The target is a bacteriocin-protection protein, or possibly one domain of it.

Target sequence: MKANDDLPVVTFETREQLRAWLMENHATSAGIWLRIYKKASGVQSVAFEEVLDEGLCFGWSESMRRKGDEQSYLQKFTPRRTKGTTSKRNLEHAKRLIEEGKMMPAGLRALGMA

The binder is a 69-residue minibinder, and its starting sequence is: QNVEAFLKGFGKFSPEQKEMFLEAAFGTLAHMIKEELEKNGGTISSSQLEKILKRFIKDWAYAFPEEEQ

Modelled complex:
Amino acid sequence: MKANDDLPVVTFETREQLRAWLMENHATSAGIWLRIYKKASGVQSVAFEEVLDEGLCFGWSESMRRKGDEQSYLQKFTPRRTKGTTSKRNLEHAKRLIEEGKMMPAGLRALGMA
Amino acid sequence: QNVEAFLKGFGKFSPEQKEMFLEAAFGTLAHMIKEELEKNGGTISSSQLEKILKRFIKDWAYAFPEEEQ
Repeated sequence: MKANDDLPVVTFETREQLRAWLMENHATSAGIWLRIYKKASGVQSVAFEEVLDEGLCFGWSESMRRKGDEQSYLQKFTPRRTKGTTSKRNLEHAKRLIEEGKMMPAGLRALGMA
Repeated sequence: QNVEAFLKGFGKFSPEQKEMFLEAAFGTLAHMIKEELEKNGGTISSSQLEKILKRFIKDWAYAFPEEEQ
């Protein structure tokens, strides 16, 4: 069954666009398929590392990846459903994001800190 | 009300959790104000500041639900 495959496909050119979307939608959206363009394509899109950072900030996580087109792939990006023990690497990244002023309450809740 | 829910939830945090929560909350507020100042050439109107503060309160002071459990 592929119920989650009905999520909308969205492309963001910049990290700031992704973050703006999350600011408005993180609490209500069930998820999206992020189209991420490969660097060799020359098409501007949010980088995977930026998606990871913003996910930590808003309590969203990446999972399955699908083929997009010749220049892109689709990254499933959804609200984190469970509060499990988080990795030490993720806690270190969360501390950096806090210092940068980017952490949000939803991110802290997903990490078990709020 | 919301203050009571905040005090109850925040009071349950370990010392490390309290420190991290406060650092994250005030860091984000400072970042929001800094971004608005930069966007407006070093100034911020009362209306802009009010919007920032209302958003911050919504995001951070209401982080704790009022219902028990």

The site considered here lies mainly near the target's C-terminus, from Ile98 to Ala114, where two helical segments are joined by a loop and followed by a short tail. An earlier helix bearing Arg19, Met23 and Glu24 lies alongside. All structures and changes in binding described here are computed predictions, and none is a laboratory measurement. Each step makes one or more swaps in the current lead, the best design so far. At the outset this is the starting design, which the prediction cannot place on the target with confidence.

The first step puts proline in place of Phe13, in a binder loop, and tyrosine in place of Phe21, in the binder's second helix. The predicted reading is no real difference in affinity. Tyr21 is modelled against the target's Leu108 and Ala114, plausible partners for an aromatic ring, while Pro13 finds no consistent partner. These contacts bring no evident gain, and neither swap is kept.

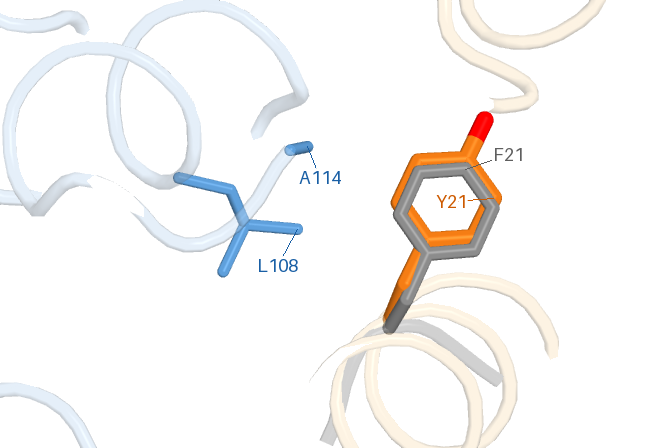
Tyrosine (orange) in place of the binder's Phe21 (gray), with the target's Leu108 and Ala114 (blue). Throughout, dashed lines are the polar contacts of just the one model drawn; the text goes by what most predictions agree on, which may be fewer bonds.

Histidine in place of Thr28, also in the second helix, probably makes a far better binder. Where there was no reliable pose, His28 now rests against the target's Gly101 and Met104. Glycine has no side chain and leaves its backbone exposed, so a flat, polar ring may be able to settle there while reaching the methionine, which the shorter, branched threonine would do less easily. This design becomes the current lead.

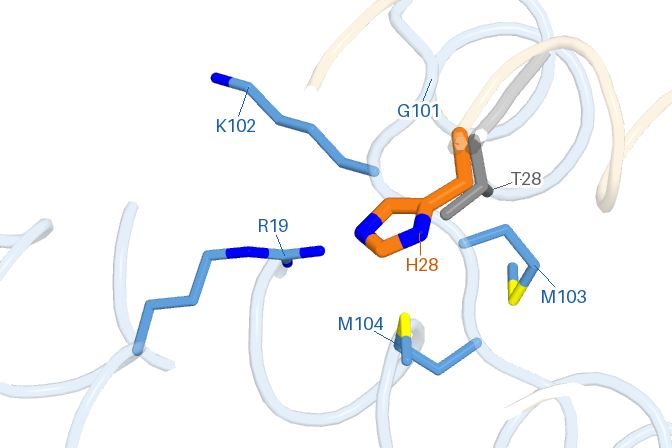
Histidine in place of Thr28, with the target's Arg19, Gly101, Lys102, Met103 and Met104.

What asparagine in place of the neighbouring Gly27 produces is tighter predicted binding. The glycine only grazes the target's Gly101, whereas Asn27 forms a hydrogen bond to the backbone of the target's Ile98. Backbone carbonyls near the end of a helix often lack partners, and a short amide is well suited to supplying one, which may explain the gain. Asn27 is carried forward.

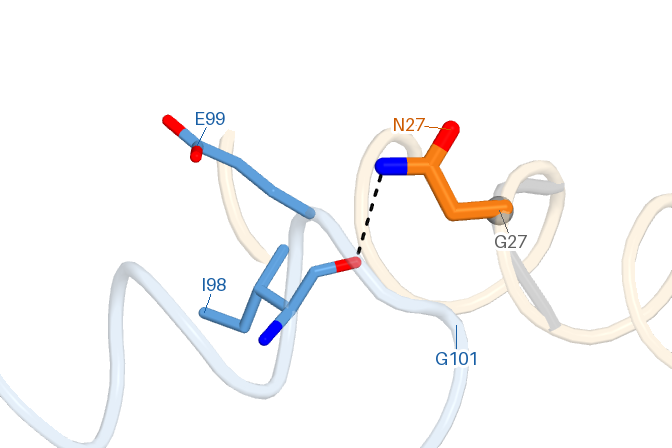
Asparagine in place of Gly27, with the target's Ile98, Glu99 and Gly101.

With isoleucine in place of Met20 and tyrosine in place of His31, both in the second helix, the variant is predicted to outperform the current lead. Ile20 keeps the methionine's contact with the target's Met113 but gives up Ile98. The longer Tyr31 extends the histidine's reach from the target's Gly101 to Lys102, whose aliphatic stem suits a ring. The binder's Gln17 and Phe21 also come to rest on the target's last residue, Ala114. The gain cannot be assigned to either swap alone, and both enter the current lead.

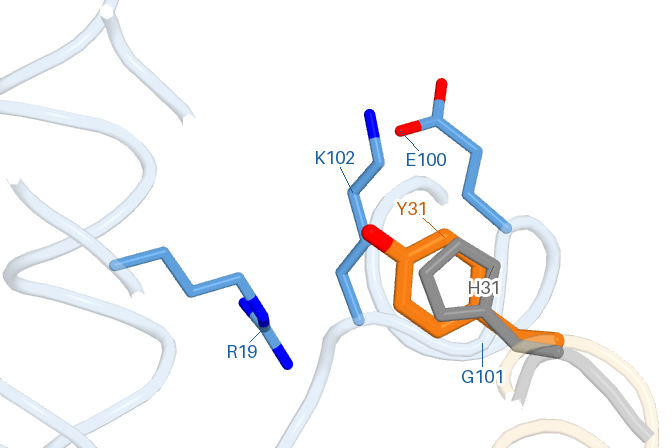
Tyrosine in place of His31, with the target's Arg19, Glu100, Gly101 and Lys102.

Lysine in place of Glu23, in the second helix, together with methionine in place of Glu67, in the binder's tail, reads as no real change in predicted affinity. Lys23 lies against the target's Ile98, as the glutamate does, and adds a salt bridge to Glu99. Position 67 has no stable contact with either side chain. The current lead stands.

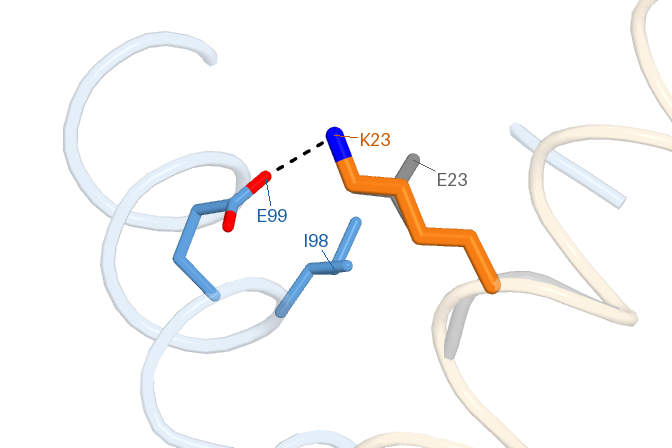
Lysine in place of Glu23, with the target's Ile98 and Glu99.

Methionine in place of Glu67, taken alone, is probably a neutral change in the model. Neither residue engages the target, so the new hydrophobic side chain has nothing there to bury itself against. The swap is set aside.

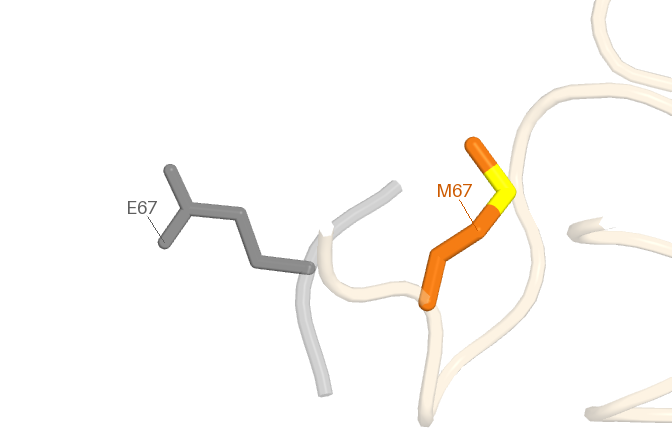
Methionine in place of Glu67, with the old binder laid onto the new pose and no target residue near enough to draw.

Isoleucine in place of Asp59, in the binder's third helix, leaves predicted binding unaltered. The aspartate touches the target's Met104, and isoleucine adds Pro105, a reasonable nonpolar match. However, the binder's His28, which in the current lead hydrogen-bonds to the backbone of the target's Gly101, now merely lies against that residue. The binder's Arg55 also loses its hydrogen bond to the backbone of the target's Met23. Gains and losses may cancel, and Asp59 stays.

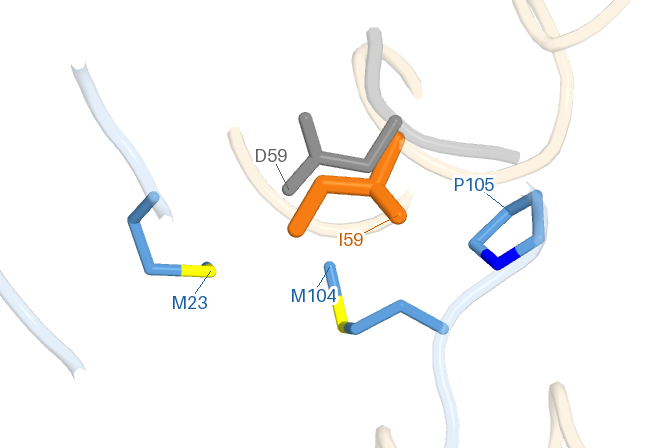
Isoleucine in place of Asp59, with the target's Met23, Met104 and Pro105.

The variant with glutamate in place of Gln17, early in the second helix, is predicted to underperform the current lead. The side chain moves from the target's Ala114 to Met113, and the binder's Phe21 loses Ala114 as well. Since glutamate and glutamine have nearly the same shape, the new charge may be unsettling the fit against the target's tail. The swap is dropped.

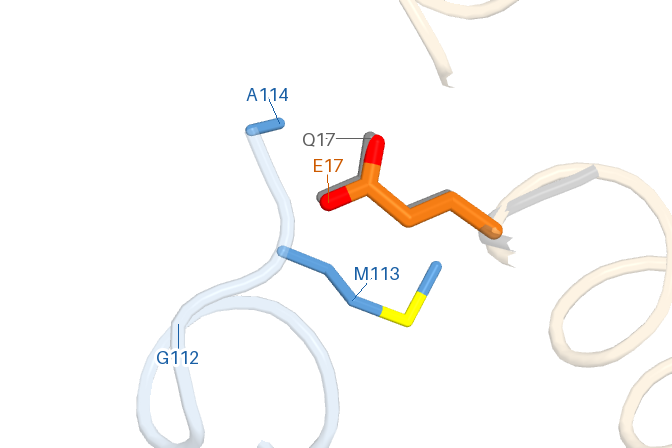
Glutamate in place of Gln17, with the target's Gly112, Met113 and Ala114.

For lysine in place of Glu23 on its own, the prediction is no real difference in affinity. The contact with the target's Ile98 persists, and the salt bridge to Glu99 forms again. An ion pair at a protein surface competes with water and restrains a flexible side chain, which may be why it earns so little here. Glu23 remains.

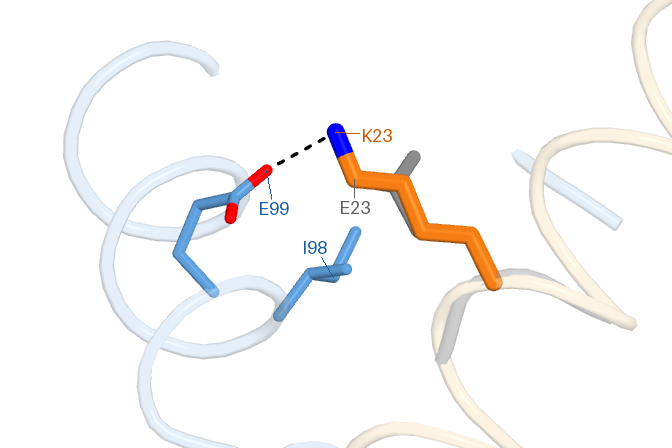
Lysine in place of Glu23 as a single swap, with the target's Ile98 and Glu99.

Proline in place of Asn2, in the binder's N-terminal loop, is expected to be neutral for binding. Proline restricts the backbone, but this position has no lasting contact with the target before or after. It is not adopted.

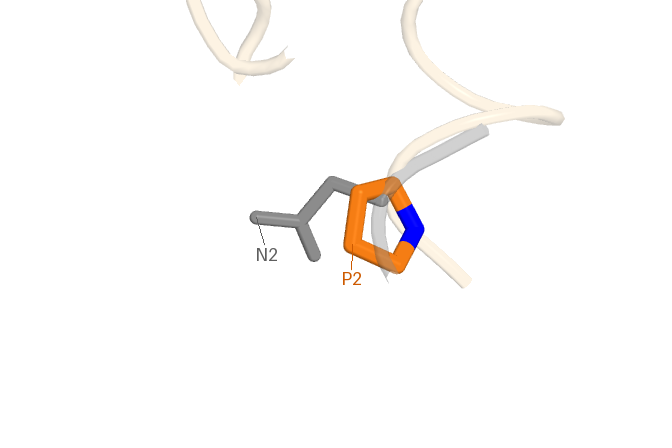
Proline in place of Asn2, with no target residue near enough to draw.

What glutamate in place of Gln17 and arginine in place of Lys34 produce together is unaltered predicted binding. This time Glu17 stays on the target's Ala114. Arg34, further along the second helix, just brushes the target's Glu100, where the lysine has no regular partner. The arginine might offset a cost of the glutamate, but it is not tested alone, and so faint a contact explains little. Keeping Ala114 may matter more than the charge at position 17. The current lead is unchanged.

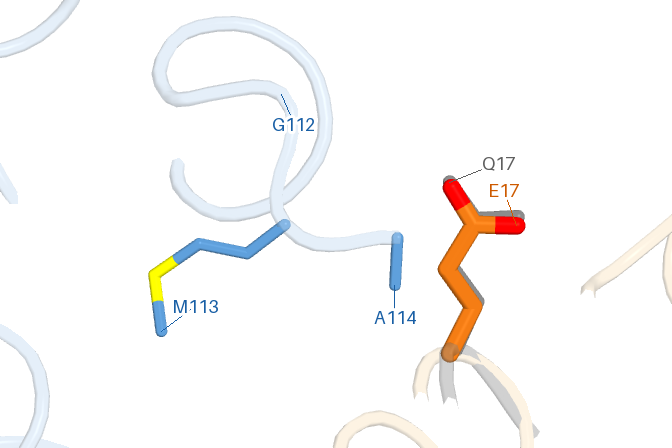
Glutamate in place of Gln17 in the paired variant, with the target's Gly112, Met113 and Ala114.

With lysine in place of Glu23 and glutamine in place of Glu68, modelled binding parallels that of the current lead. Lys23 again touches the target's Ile98 and pairs with Glu99, while position 68, in the binder's tail, stays uninvolved. Making the binder less acidic at these positions appears to buy nothing, and neither swap is retained.

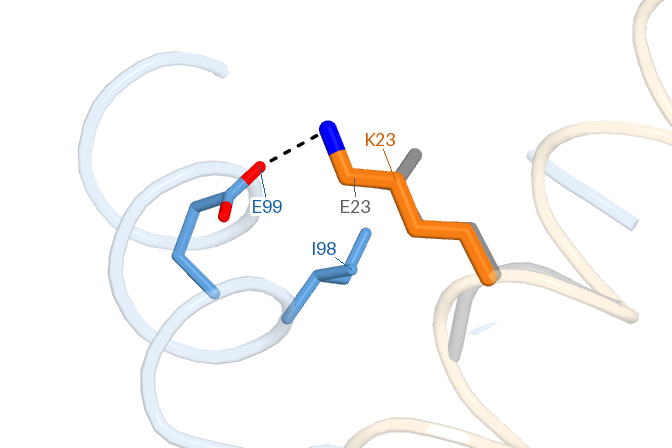
Lysine in place of Glu23 in the paired variant, with the target's Ile98 and Glu99.

Lysine in place of Pro15, at the start of the second helix, probably makes no real difference to predicted affinity. Although the helix runs along the target, neither side chain at this position makes a sustained contact. Pro15 stays.

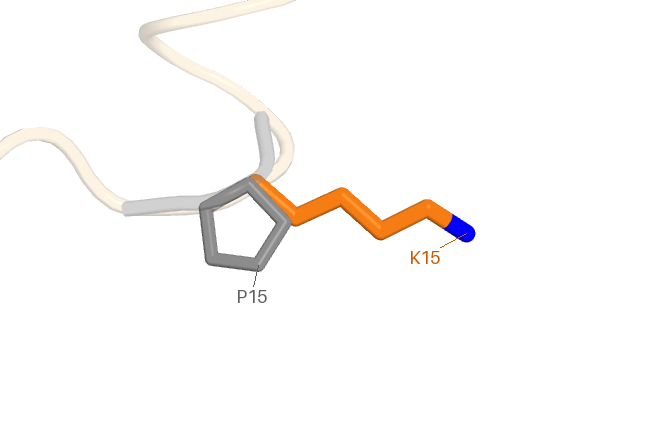
Lysine in place of Pro15, with no target residue near enough to draw.

Tryptophan in place of Ala24, in the middle of the second helix, is predicted to make a far worse binder. The alanine sits against the target's Ile98. Tryptophan instead reaches the target's Met103, Pro105 and Leu108 and hydrogen-bonds to the Met103 backbone, while the binder's Asn27 picks up the target's Glu99 and its Tyr62 picks up Pro105. Yet the binder's Gln17 and Phe21 leave Ala114, its Arg55 loses the bond to the target's Met23, and its Glu23 comes close to the like-charged Glu99. The bulky ring seems to wedge the binder out of position, at a cost the new contacts do not repay. Ala24 is kept.

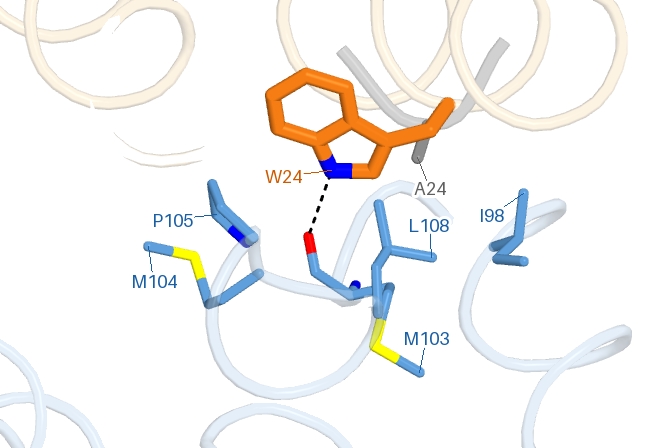
Tryptophan in place of Ala24, with the target's Ile98, Met103, Met104, Pro105 and Leu108.

Asparagine in place of His28 yields essentially unaltered binding in the model. The amide preserves the hydrogen bond to the backbone of the target's Gly101 but no longer reaches Met104. This suggests that a ring is dispensable here, at least in a design that already has its other contacts. His28 remains in the current lead.

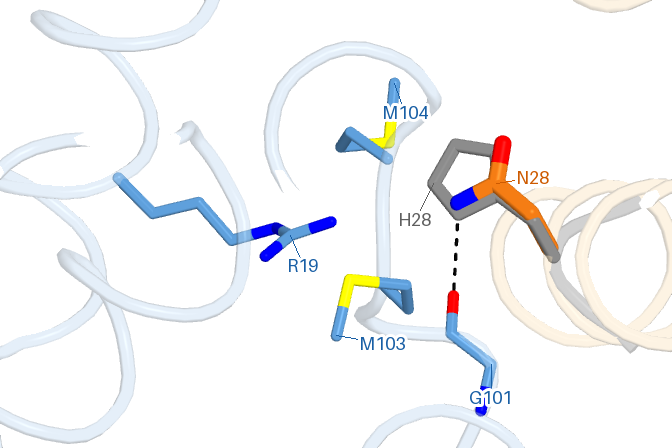
Asparagine in place of His28, with the target's Arg19, Gly101, Met103 and Met104.

The variant with valine in place of Trp60, in the third helix, falls short of the current lead in predicted binding. Tryptophan spans a nonpolar patch formed by the target's Met103, Met104, Pro105 and Leu108, whereas valine scarcely reaches Pro105. The binder's Phe21 gains Pro105 and Leu108 and its Ile20 gains Ile98, but His28 loses its hydrogen bond to the target's Gly101. This rearrangement apparently cannot replace the broad indole surface, and Trp60 stays.

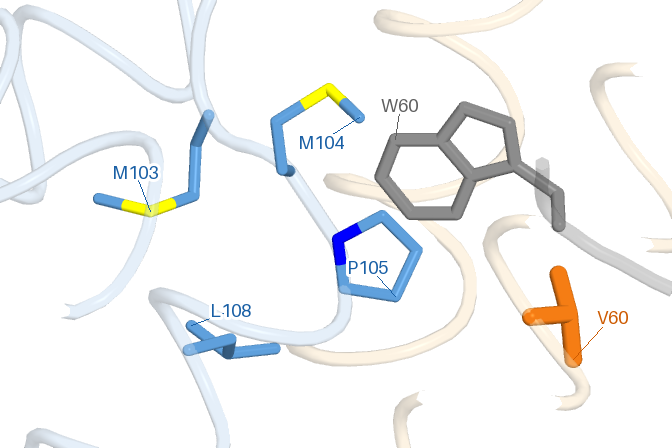
Valine in place of Trp60, with the target's Met103, Met104, Pro105 and Leu108.

The reading for leucine in place of Gln17 is a probable loss in computed affinity. Leucine trades the target's Ala114 for Met113, while the binder's Ile20 loses Met113 and its Phe21 loses Ala114. Leucine may be taking over its neighbour's partner without adding useful surface. As with the lone glutamate swap, the decline accompanies release of Ala114. The swap is discarded.

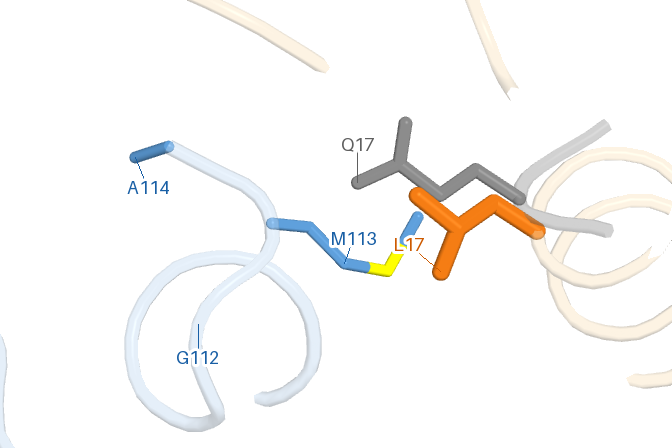
Leucine in place of Gln17, with the target's Gly112, Met113 and Ala114.

Methionine in place of Ile20, combined with valine in place of Ala24, gives what is predicted to be a far worse binder. Met20 touches the target's Met113 just as isoleucine does. Val24 keeps the target's Ile98 and adds Met103 and Leu108, but the binder's Trp60 loses Met103, and its Gln17 and Phe21 lose Ala114. The resemblance to the Trp24 variant points to crowding at position 24, although the return to methionine may share the cost. Neither swap is kept.

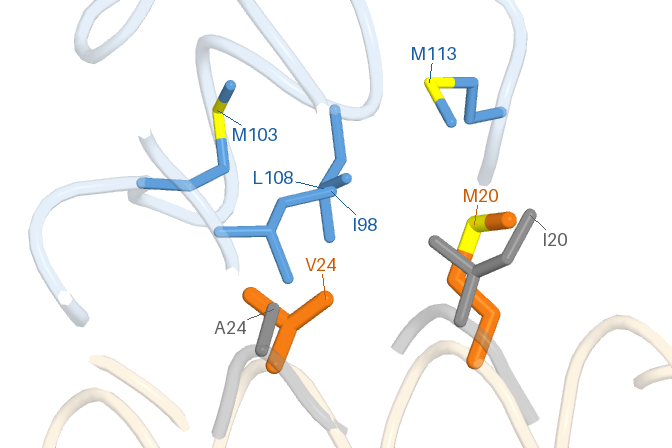
Valine in place of Ala24 and methionine in place of Ile20, with the target's Ile98, Met103, Leu108 and Met113.

What serine in place of Gln17 and phenylalanine in place of His28 produce is much the same predicted binding. Ser17 holds the target's Ala114 and adds a hydrogen bond to the Met113 backbone. Phe28 cannot make the histidine's hydrogen bond to the target's Gly101, but it keeps Met104 and gains Met23, both good partners for a nonpolar ring. Each swap may be neutral, or the two may offset each other. The current lead stands.

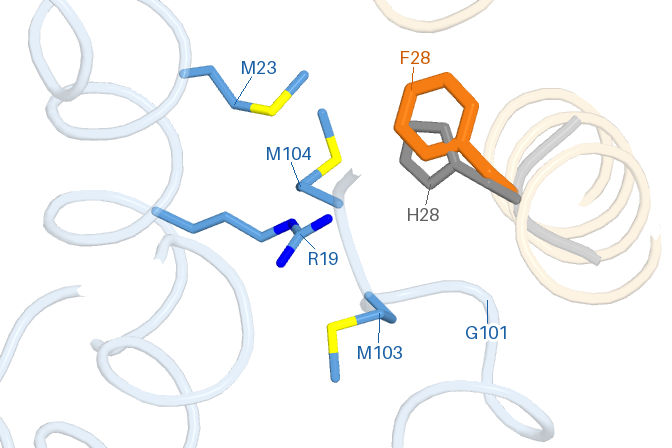
Phenylalanine in place of His28, with the target's Arg19, Met23, Gly101, Met103 and Met104.

The best design overall is therefore the one from the fourth step, carrying Ile20, Asn27, His28 and Tyr31. It is predicted to bind far better than the starting design, with a confidently modelled interface.

Final sequence: QNVEAFLKGFGKFSPEQKEIFLEAAFNHLAYMIKEELEKNGGTISSSQLEKILKRFIKDWAYAFPEEEQ

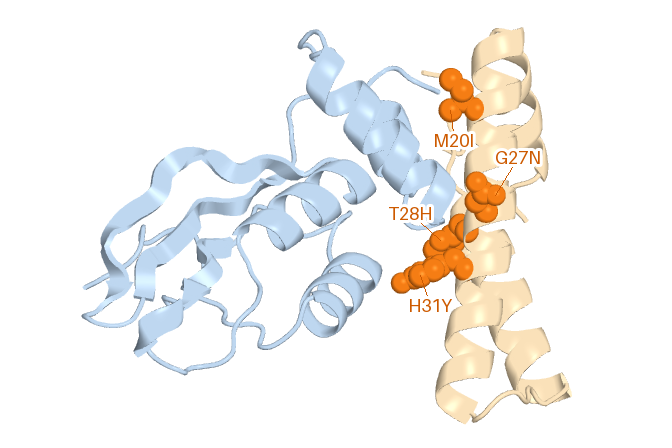
The final complex, with the target in pale blue, the binder in pale orange and the side chains that differ from the start as orange spheres.

The predictions favor a binder that lays one helix along the target from Ile98 and the Gly101 loop to the tail. At binder position 27 they favor a short hydrogen-bonding side chain, asparagine, directed at the Ile98 backbone. Position 28 appears to need a side chain that bonds to the target's Gly101 backbone or covers its Met104, and histidine does both. Tyr31 against the target's Gly101 and Lys102, and Ile20 against its Met113, are supported as a pair. The binder's Phe13, Gln17 and Phe21 gather around the target's Ala114, and every variant in which positions 17 and 21 let go of that residue is predicted to bind more weakly.

From the third helix, the predictions favor a large aromatic side chain at position 60, covering the target's Met103, Met104, Pro105 and Leu108. Nearby, the binder's Arg55 bonds to the target's Met23 backbone and pairs with its Glu24, and the binder's Ala63 rests on Pro105 and makes a backbone hydrogen bond to Arg109, though neither position is varied here.

The changes to avoid, on this computed evidence, are added bulk at binder position 24, where alanine fits against the target's Ile98, a small side chain at position 60, and leucine or a lone swap to glutamate at position 17. A salt bridge to the target's Glu99 and swaps at positions that do not touch the target bring no predicted benefit. New contacts appear to help only when they leave the rest of the binder properly seated.